# Minibinder mutations against an archaeal phosphoribosylformylglycinamidine synthase

The target is phosphoribosylformylglycinamidine synthase from Archaea.

Target sequence: MSTVEMVVGLKIPDGTALSAKQALREMGFAELGGLARYAYYSFDIEGDAGQFREKISDADILVNANKHTVSFEVPTEGTSVLVQDREKPIGLMNTLRERLGMKEIRGMDAGTLWVLSIEGNARKESARKMAEELLANVHYQRYTVM

Starting binder: SEEEKEELIKRIMKHAFHALKDQETIEELLKLLKKSSGESTEAIIAEIEKHISSMKENLSQIEKDLEEILAL

Predicted complex (target, then binder):
Amino acid sequence: MSTVEMVVGLKIPDGTALSAKQALREMGFAELGGLARYAYYSFDIEGDAGQFREKISDADILVNANKHTVSFEVPTEGTSVLVQDREKPIGLMNTLRERLGMKEIRGMDAGTLWVLSIEGNARKESARKMAEELLANVHYQRYTVM
Amino acid sequence: SEEEKEELIKRIMKHAFHALKDQETIEELLKLLKKSSGESTEAIIAEIEKHISSMKENLSQIEKDLEEILAL
């Protein structure tokens, strides 16, 4: 059993990320210099991770090669906020397993990875406040600052 | 006070963004719904309904916050 992480970004400007950055700056987070967004997926799989990476990167319900970039390395530079629904993505997992034949998927999570360019010190505390104030809907989501 | 008004405006901005995220998520779930079948369809529809409910709550809160601004 191994875990594969995948992040999916847009090849074109991300309007939702721009809206979030503008709202955060209006809320007083002047230290926020940049904001990028990725779809985040984590898979618990049986079998070869390399073969799975090849298969999942071709899954058209997650990746459109014309519009998306795909990486199996989660960004570690800067400050990131991972926002995830508290409920598991059962509908997505079942579709991948049953319609796309990816029975090696034994569990999965999905979320939104926000990558923040923050000026100054105390970057993680600033990111935590931004998550609490805007990036997460804490009624049904949790977040992790990395 | 101007401080109270500013706080209400920040709350409105938060709810507006969450409603935008709900709409975006519903669009993605509709794409998934097109490719789903059987019991997966039922789960995806339930998830769409959750986001519709969340969107309604966010819009309702905006309306309430605007009423509070008018009361200042």

All structures and binding effects here are computed, not measured.

## H18W, L32T, N58H

Problem: How do H18W, L32T and N58H affect the starting binder?

Solution: Computed binding goes down. Binder His18 hydrogen-bonds to the backbone of target Leu134 and Ala136, whereas tryptophan reaches only Leu134. The smaller, polar Thr32 keeps target Leu92 and Thr95 but loses Ile61, and position 58 remains peripheral. These losses may outweigh a new salt bridge from binder Lys14 to target Glu133.

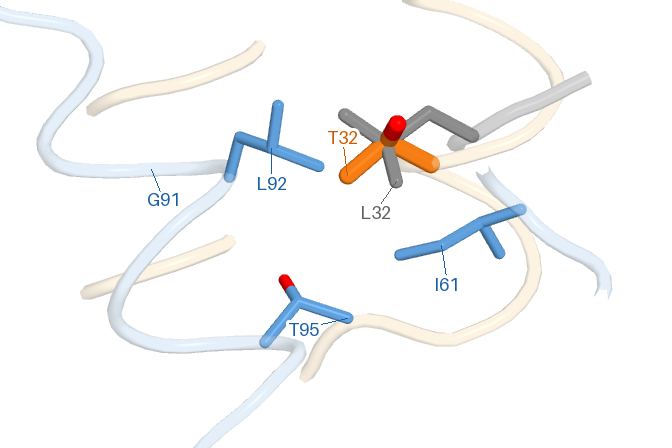
L32T near target Ile61, Leu92 and Thr95, with the old side chain gray, the new one orange and target residues blue. Here and below, any dashes link polar atoms that lie close in one sampled model; some don't hold up in repeat predictions, and the text doesn't count them.

## F17H, K35N

Problem: What do F17H and K35N do to the starting binder?

Solution: Predicted affinity falls sharply, and no reliable pose emerges. Binder Phe17, on helix 1, rests against target Thr16, Ala20, Trp114 and Leu134, a largely hydrophobic patch that probably suits polar histidine poorly. Neutral Asn35 also cannot reproduce lysine's salt bridge to target Asp60.

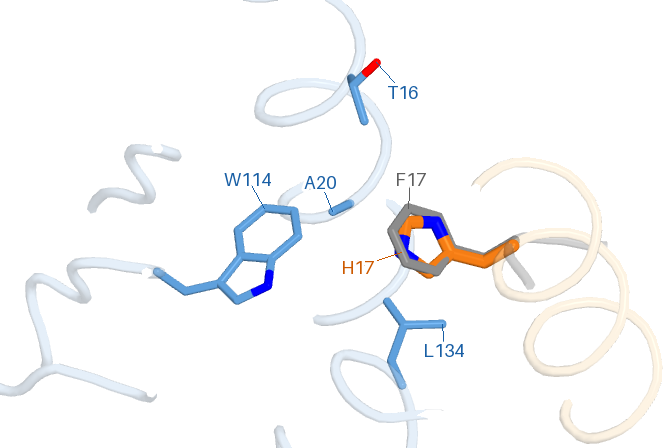
F17H beside target Thr16, Ala20, Trp114 and Leu134.

## F17V, K35W, E47K

Problem: How does the starting binder fare with F17V, K35W and E47K?

Solution: It is predicted to bind far worse, with uncertain placement. Valine is hydrophobic but may be too short to replace Phe17, and Trp35 has no charge for target Asp60. Lys47 could relieve repulsion from target Asp85, but any benefit is hidden.

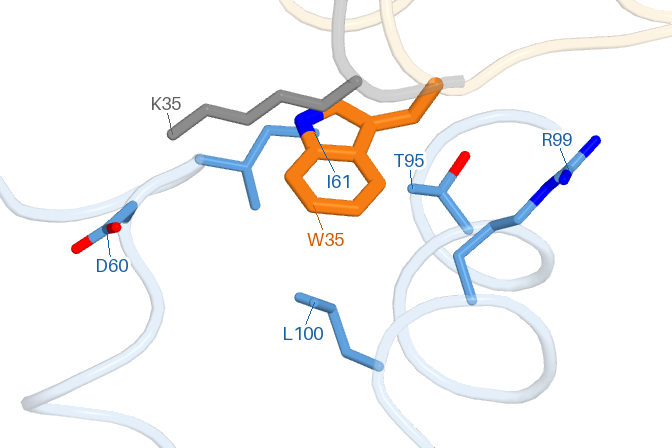
K35W near target Asp60, Ile61 and Arg99.

## I44V, M55F

Problem: What follows from I44V and M55F, both on helix 2?

Solution: Predicted affinity rises, making this the best design so far, and both mutations are carried forward. Val44 sits against target Gly91 as isoleucine did, and neither side chain at 55 steadily touches the target. Elsewhere, binder Lys10 gains a hydrogen bond to the target's Met27 backbone and binder Ser40 meets target Asn94, while binder Leu32 leaves target Ile61. The gain may therefore be indirect.

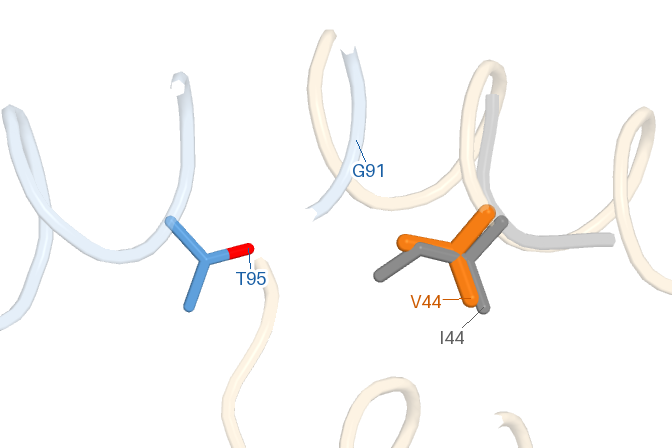
I44V beside target Gly91 and Thr95.

## K21Y, E24D, V44Q

Problem: How do K21Y, E24D and V44Q change the best design so far?

Solution: Computed binding drops steeply, leaving no dependable pose. Binder Glu24 hydrogen-bonds to target Thr16 and pairs with target Arg37; the shorter aspartate may not reach both. Tyr21 removes a positive charge near that arginine but adds bulk, while Gln44 brings a polar group to the contact with target Gly91.

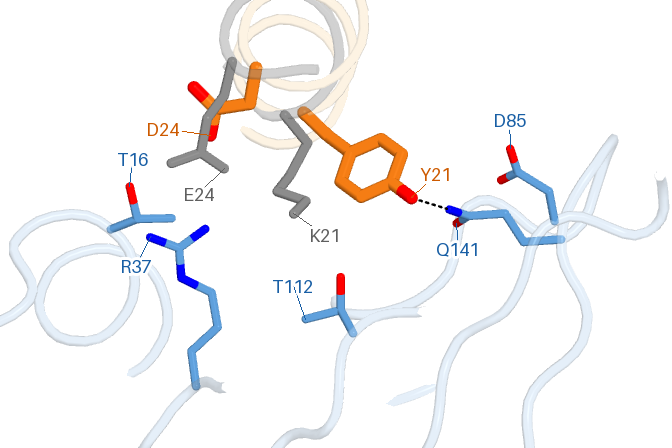
K21Y and E24D near target Thr16, Arg37 and Asp85.

## F17W, E24D, L32F

Problem: What is the effect of F17W, E24D and L32F together?

Solution: The combination is computed to be highly unfavorable, and its placement is unresolved. Larger rings may crowd the surfaces that binder Phe17 and Leu32 occupy, around target Trp114 and Leu92 respectively. Asp24 again shortens the reach toward target Arg37.

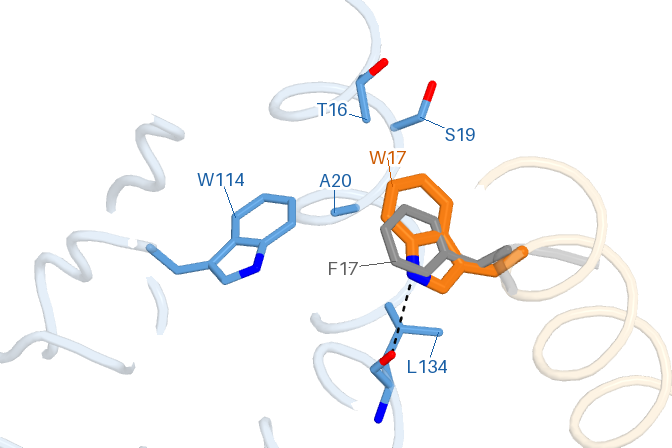
F17W among target Thr16, Ala20, Trp114 and Leu134.

## F17Y, E24K

Problem: Where do F17Y and E24K take predicted affinity?

Solution: Predicted affinity is much lower, with no trustworthy pose. Tyrosine adds a hydroxyl that may lack room or a partner in the Phe17 site. Lys24 replaces attraction to target Arg37 with likely repulsion.

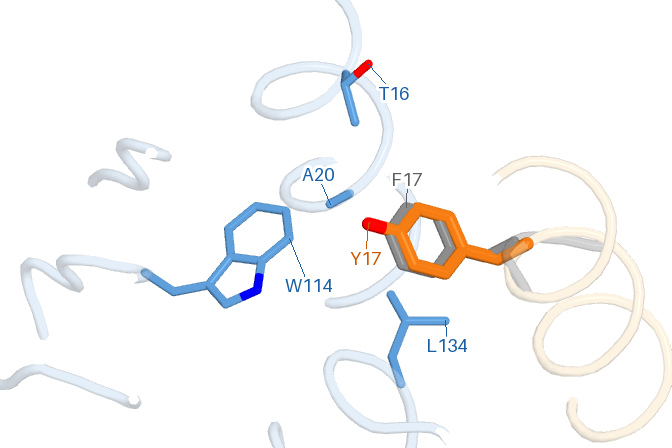
F17Y near target Thr16, Ala20, Trp114 and Leu134.

## E24R, S54K

Problem: How does the binder respond to E24R and S54K?

Solution: Computed binding goes down heavily, and the pose shifts. Binder Arg24 hydrogen-bonds to target Thr16 and the Gly15 backbone but loses the Arg37 salt bridge. Lys54, replacing a peripheral serine, pairs with target Asp85 and touches Tyr140. Meanwhile, binder Lys10 and Met13 lose target Met27 and Ala23 respectively. The new contacts apparently cannot compensate.

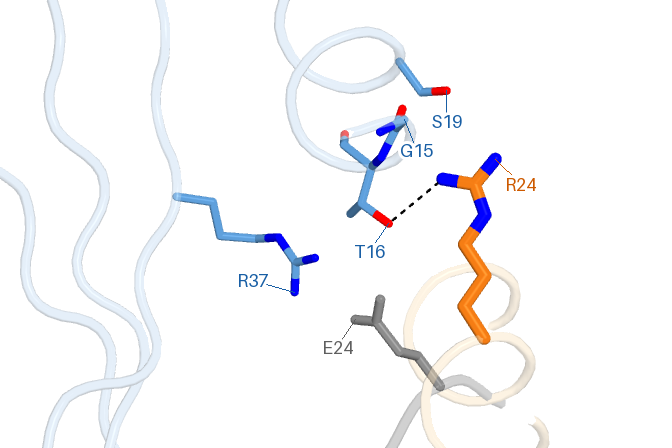
E24R beside target Gly15, Thr16 and Arg37.

## L20I, D22H, H51S

Problem: What happens with L20I, D22H and H51S?

Solution: This variant is predicted to bind much worse and cannot be placed reliably. Binder Asp22 hydrogen-bonds to target Tyr140 and binder His51 leans against it, so replacing both may undermine that contact. Leu20 only grazes target Thr16 and Ser19, though isoleucine's branching could disturb the binder's helix.

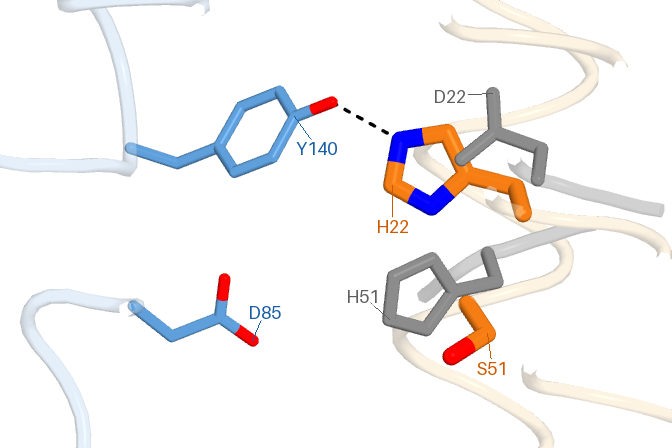
D22H and H51S near target Asp85 and Tyr140.

## M13Y, H51I

Problem: How do M13Y and H51I compare with the best design so far?

Solution: Predicted affinity is lower. Binder Met13 lies across Ala23, Glu26 and Met27 on a target helix; the stiffer tyrosine misses Met27, and binder Lys10 loses its hydrogen bond there. Ile51 also gives up histidine's contact with target Tyr140. Either mutation could be responsible.

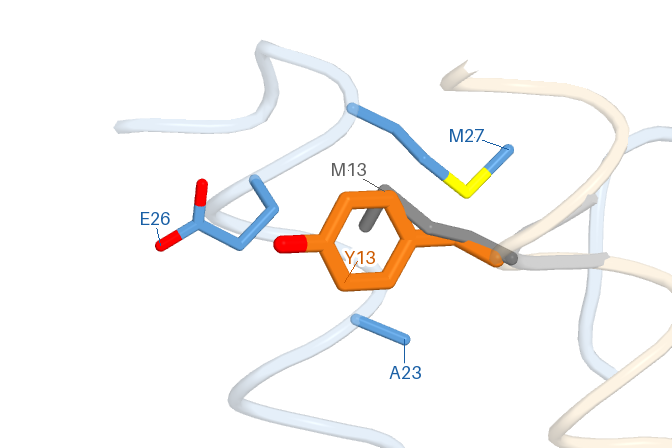
M13Y against target Ala23, Glu26 and Met27.

## K14R, K35R, S37G

Problem: What comes of K14R, K35R and S37G?

Solution: Computed binding goes up, and all three mutations are carried forward in the new best design so far. Binder Arg14 settles against target Glu133, which lysine only brushed. Arg35 preserves lysine's salt bridge to target Asp60, packing against Ile61 and backbone hydrogen bond to Arg99. Gly37, like serine, scarcely meets the target but may ease the binder's loop. No single mutation can be credited.

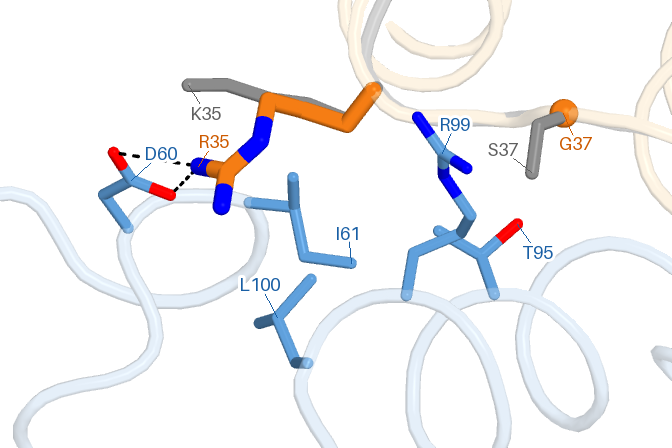
K35R and S37G near target Asp60, Ile61 and Arg99.

## M13A, R14H, K50R

Problem: What do M13A, R14H and K50R do to binding?

Solution: Predicted affinity falls a long way, and no convincing pose remains. Ala13 removes most of the side chain covering target Ala23, Glu26 and Met27, while His14 may fall short of target Glu133. Arg50 retains the charge that pairs with target Glu87, making it a less obvious cause.

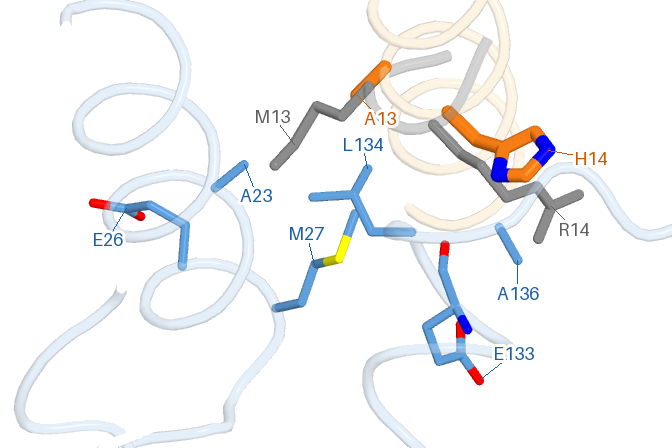
R14H and M13A near target Ala23, Glu26, Met27 and Glu133.

## R11Q, A43H, K50I

Problem: How does a variant with R11Q, A43H and K50I fare?

Solution: Predicted affinity is about the same, so the best design so far stays. Ile50 trades lysine's salt bridge with target Glu87 for packing against Tyr140. His43 makes fuller contact with target Ile90, binder His51 gains a hydrogen bond to target Asp85, and position 11 still has no steady partner. Gains and losses may cancel.

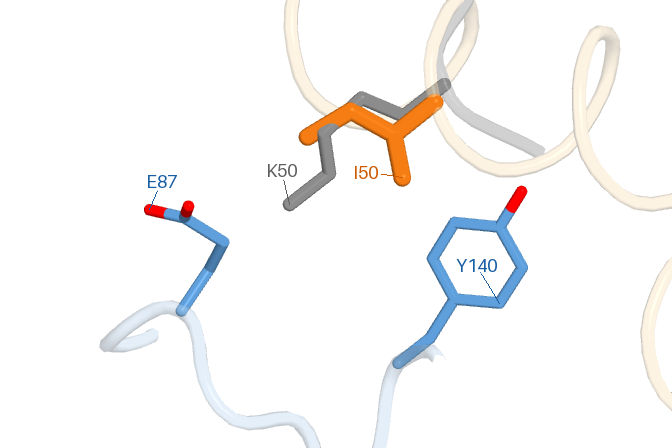
K50I near target Glu87 and Tyr140.

## K10M, H18F, E47Q

Problem: What results from K10M, H18F and E47Q?

Solution: These mutations are computed to be strongly unfavorable. Binder Met10 touches target Met27, and Phe18 touches target Leu134, Ala136 and Asn137, but neither side chain can make its predecessor's hydrogen bonds to the target backbone. Packing seems a poor substitute, even though Gln47 removes a like charge near target Asp85 and binder Lys21 gains a hydrogen bond to the target's Leu135 backbone.

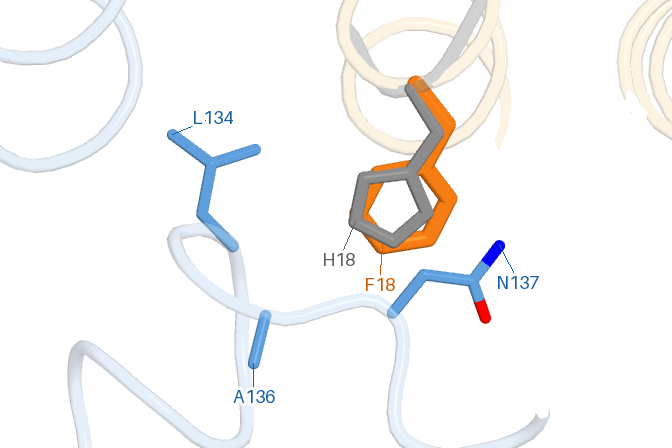
H18F beside target Leu134, Ala136 and Asn137.

## M13K, S40G

Problem: What is the outcome of M13K and S40G?

Solution: The variant is predicted to bind far worse. Binder Lys13 forms a salt bridge with target Glu26 but abandons methionine's packing, and binder Lys10 loses its hydrogen bond to target Met27. Gly40 loses most of serine's contact with target Asn94. As with tyrosine and alanine at 13, poorer coverage of the target helix may contribute.

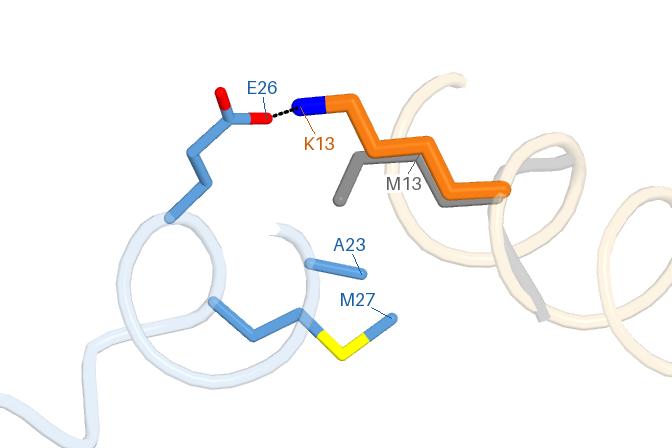
M13K near target Ala23, Glu26 and Met27.

## F17Y, R35M, S36D

Problem: How do F17Y, R35M and S36D affect binding?

Solution: Computed binding goes down sharply, without a credible pose. Tyr17 again brings a hydroxyl to a largely nonpolar site, and Met35 cannot form a salt bridge with target Asp60. Asp36 adds charge where the binder's loop skims target Thr95 and Arg99, with unknown effect.

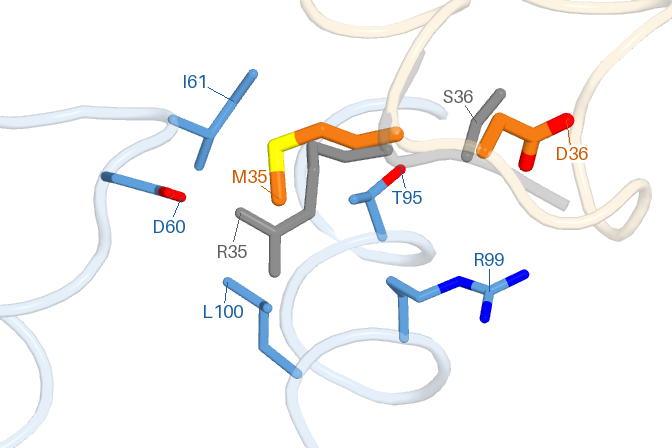
R35M and S36D near target Asp60, Thr95 and Arg99.

## F17W, E24Y

Problem: What does pairing F17W with E24Y do?

Solution: Predicted affinity is far lower, and the binder's position is uncertain. Tryptophan may overfill the Phe17 site, while Tyr24 lacks the negative charge that complements target Arg37.

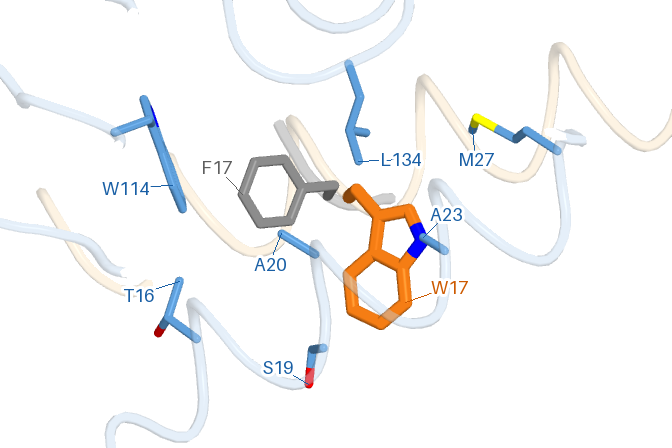
F17W among target Thr16, Ala20, Trp114 and Leu134.

## The overall best design

The best design carries K14R, K35R, S37G, I44V and M55F. It is predicted to bind far better than the starting binder, with a confidently modelled interface.

Final binder: SEEEKEELIKRIMRHAFHALKDQETIEELLKLLKRSGGESTEAVIAEIEKHISSFKENLSQIEKDLEEILAL

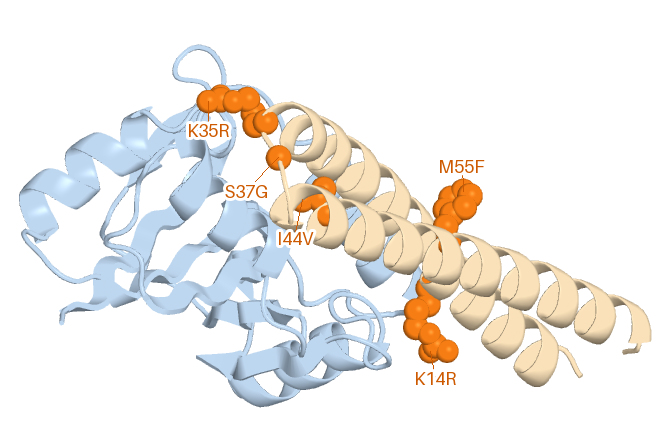
The final complex, with the target pale blue, the binder pale orange and side chains that differ from the start as orange spheres.

## What this target wants

The predictions favor a binder whose first helix carries most of the interface. Phenylalanine at 17 and methionine at 13 cover the target's nonpolar surfaces around Trp114 and Ala23. His18 and Lys10 supply hydrogen bonds to the target backbone. Glutamate at 24 complements target Arg37, a positive side chain at 35 complements target Asp60, and Arg14 rests on target Glu133. Leucine at 32 and valine at 44 suit the target helix bearing Gly91 and Leu92, while position 50 appears more forgiving.

The predictions argue against resizing or adding polarity to Phe17, replacing Met13, shortening Glu24, removing the charge at 24 or 35, and trading hydrogen bonds to the target backbone for packing. Because every variant combines mutations, each of these preferences remains an inference.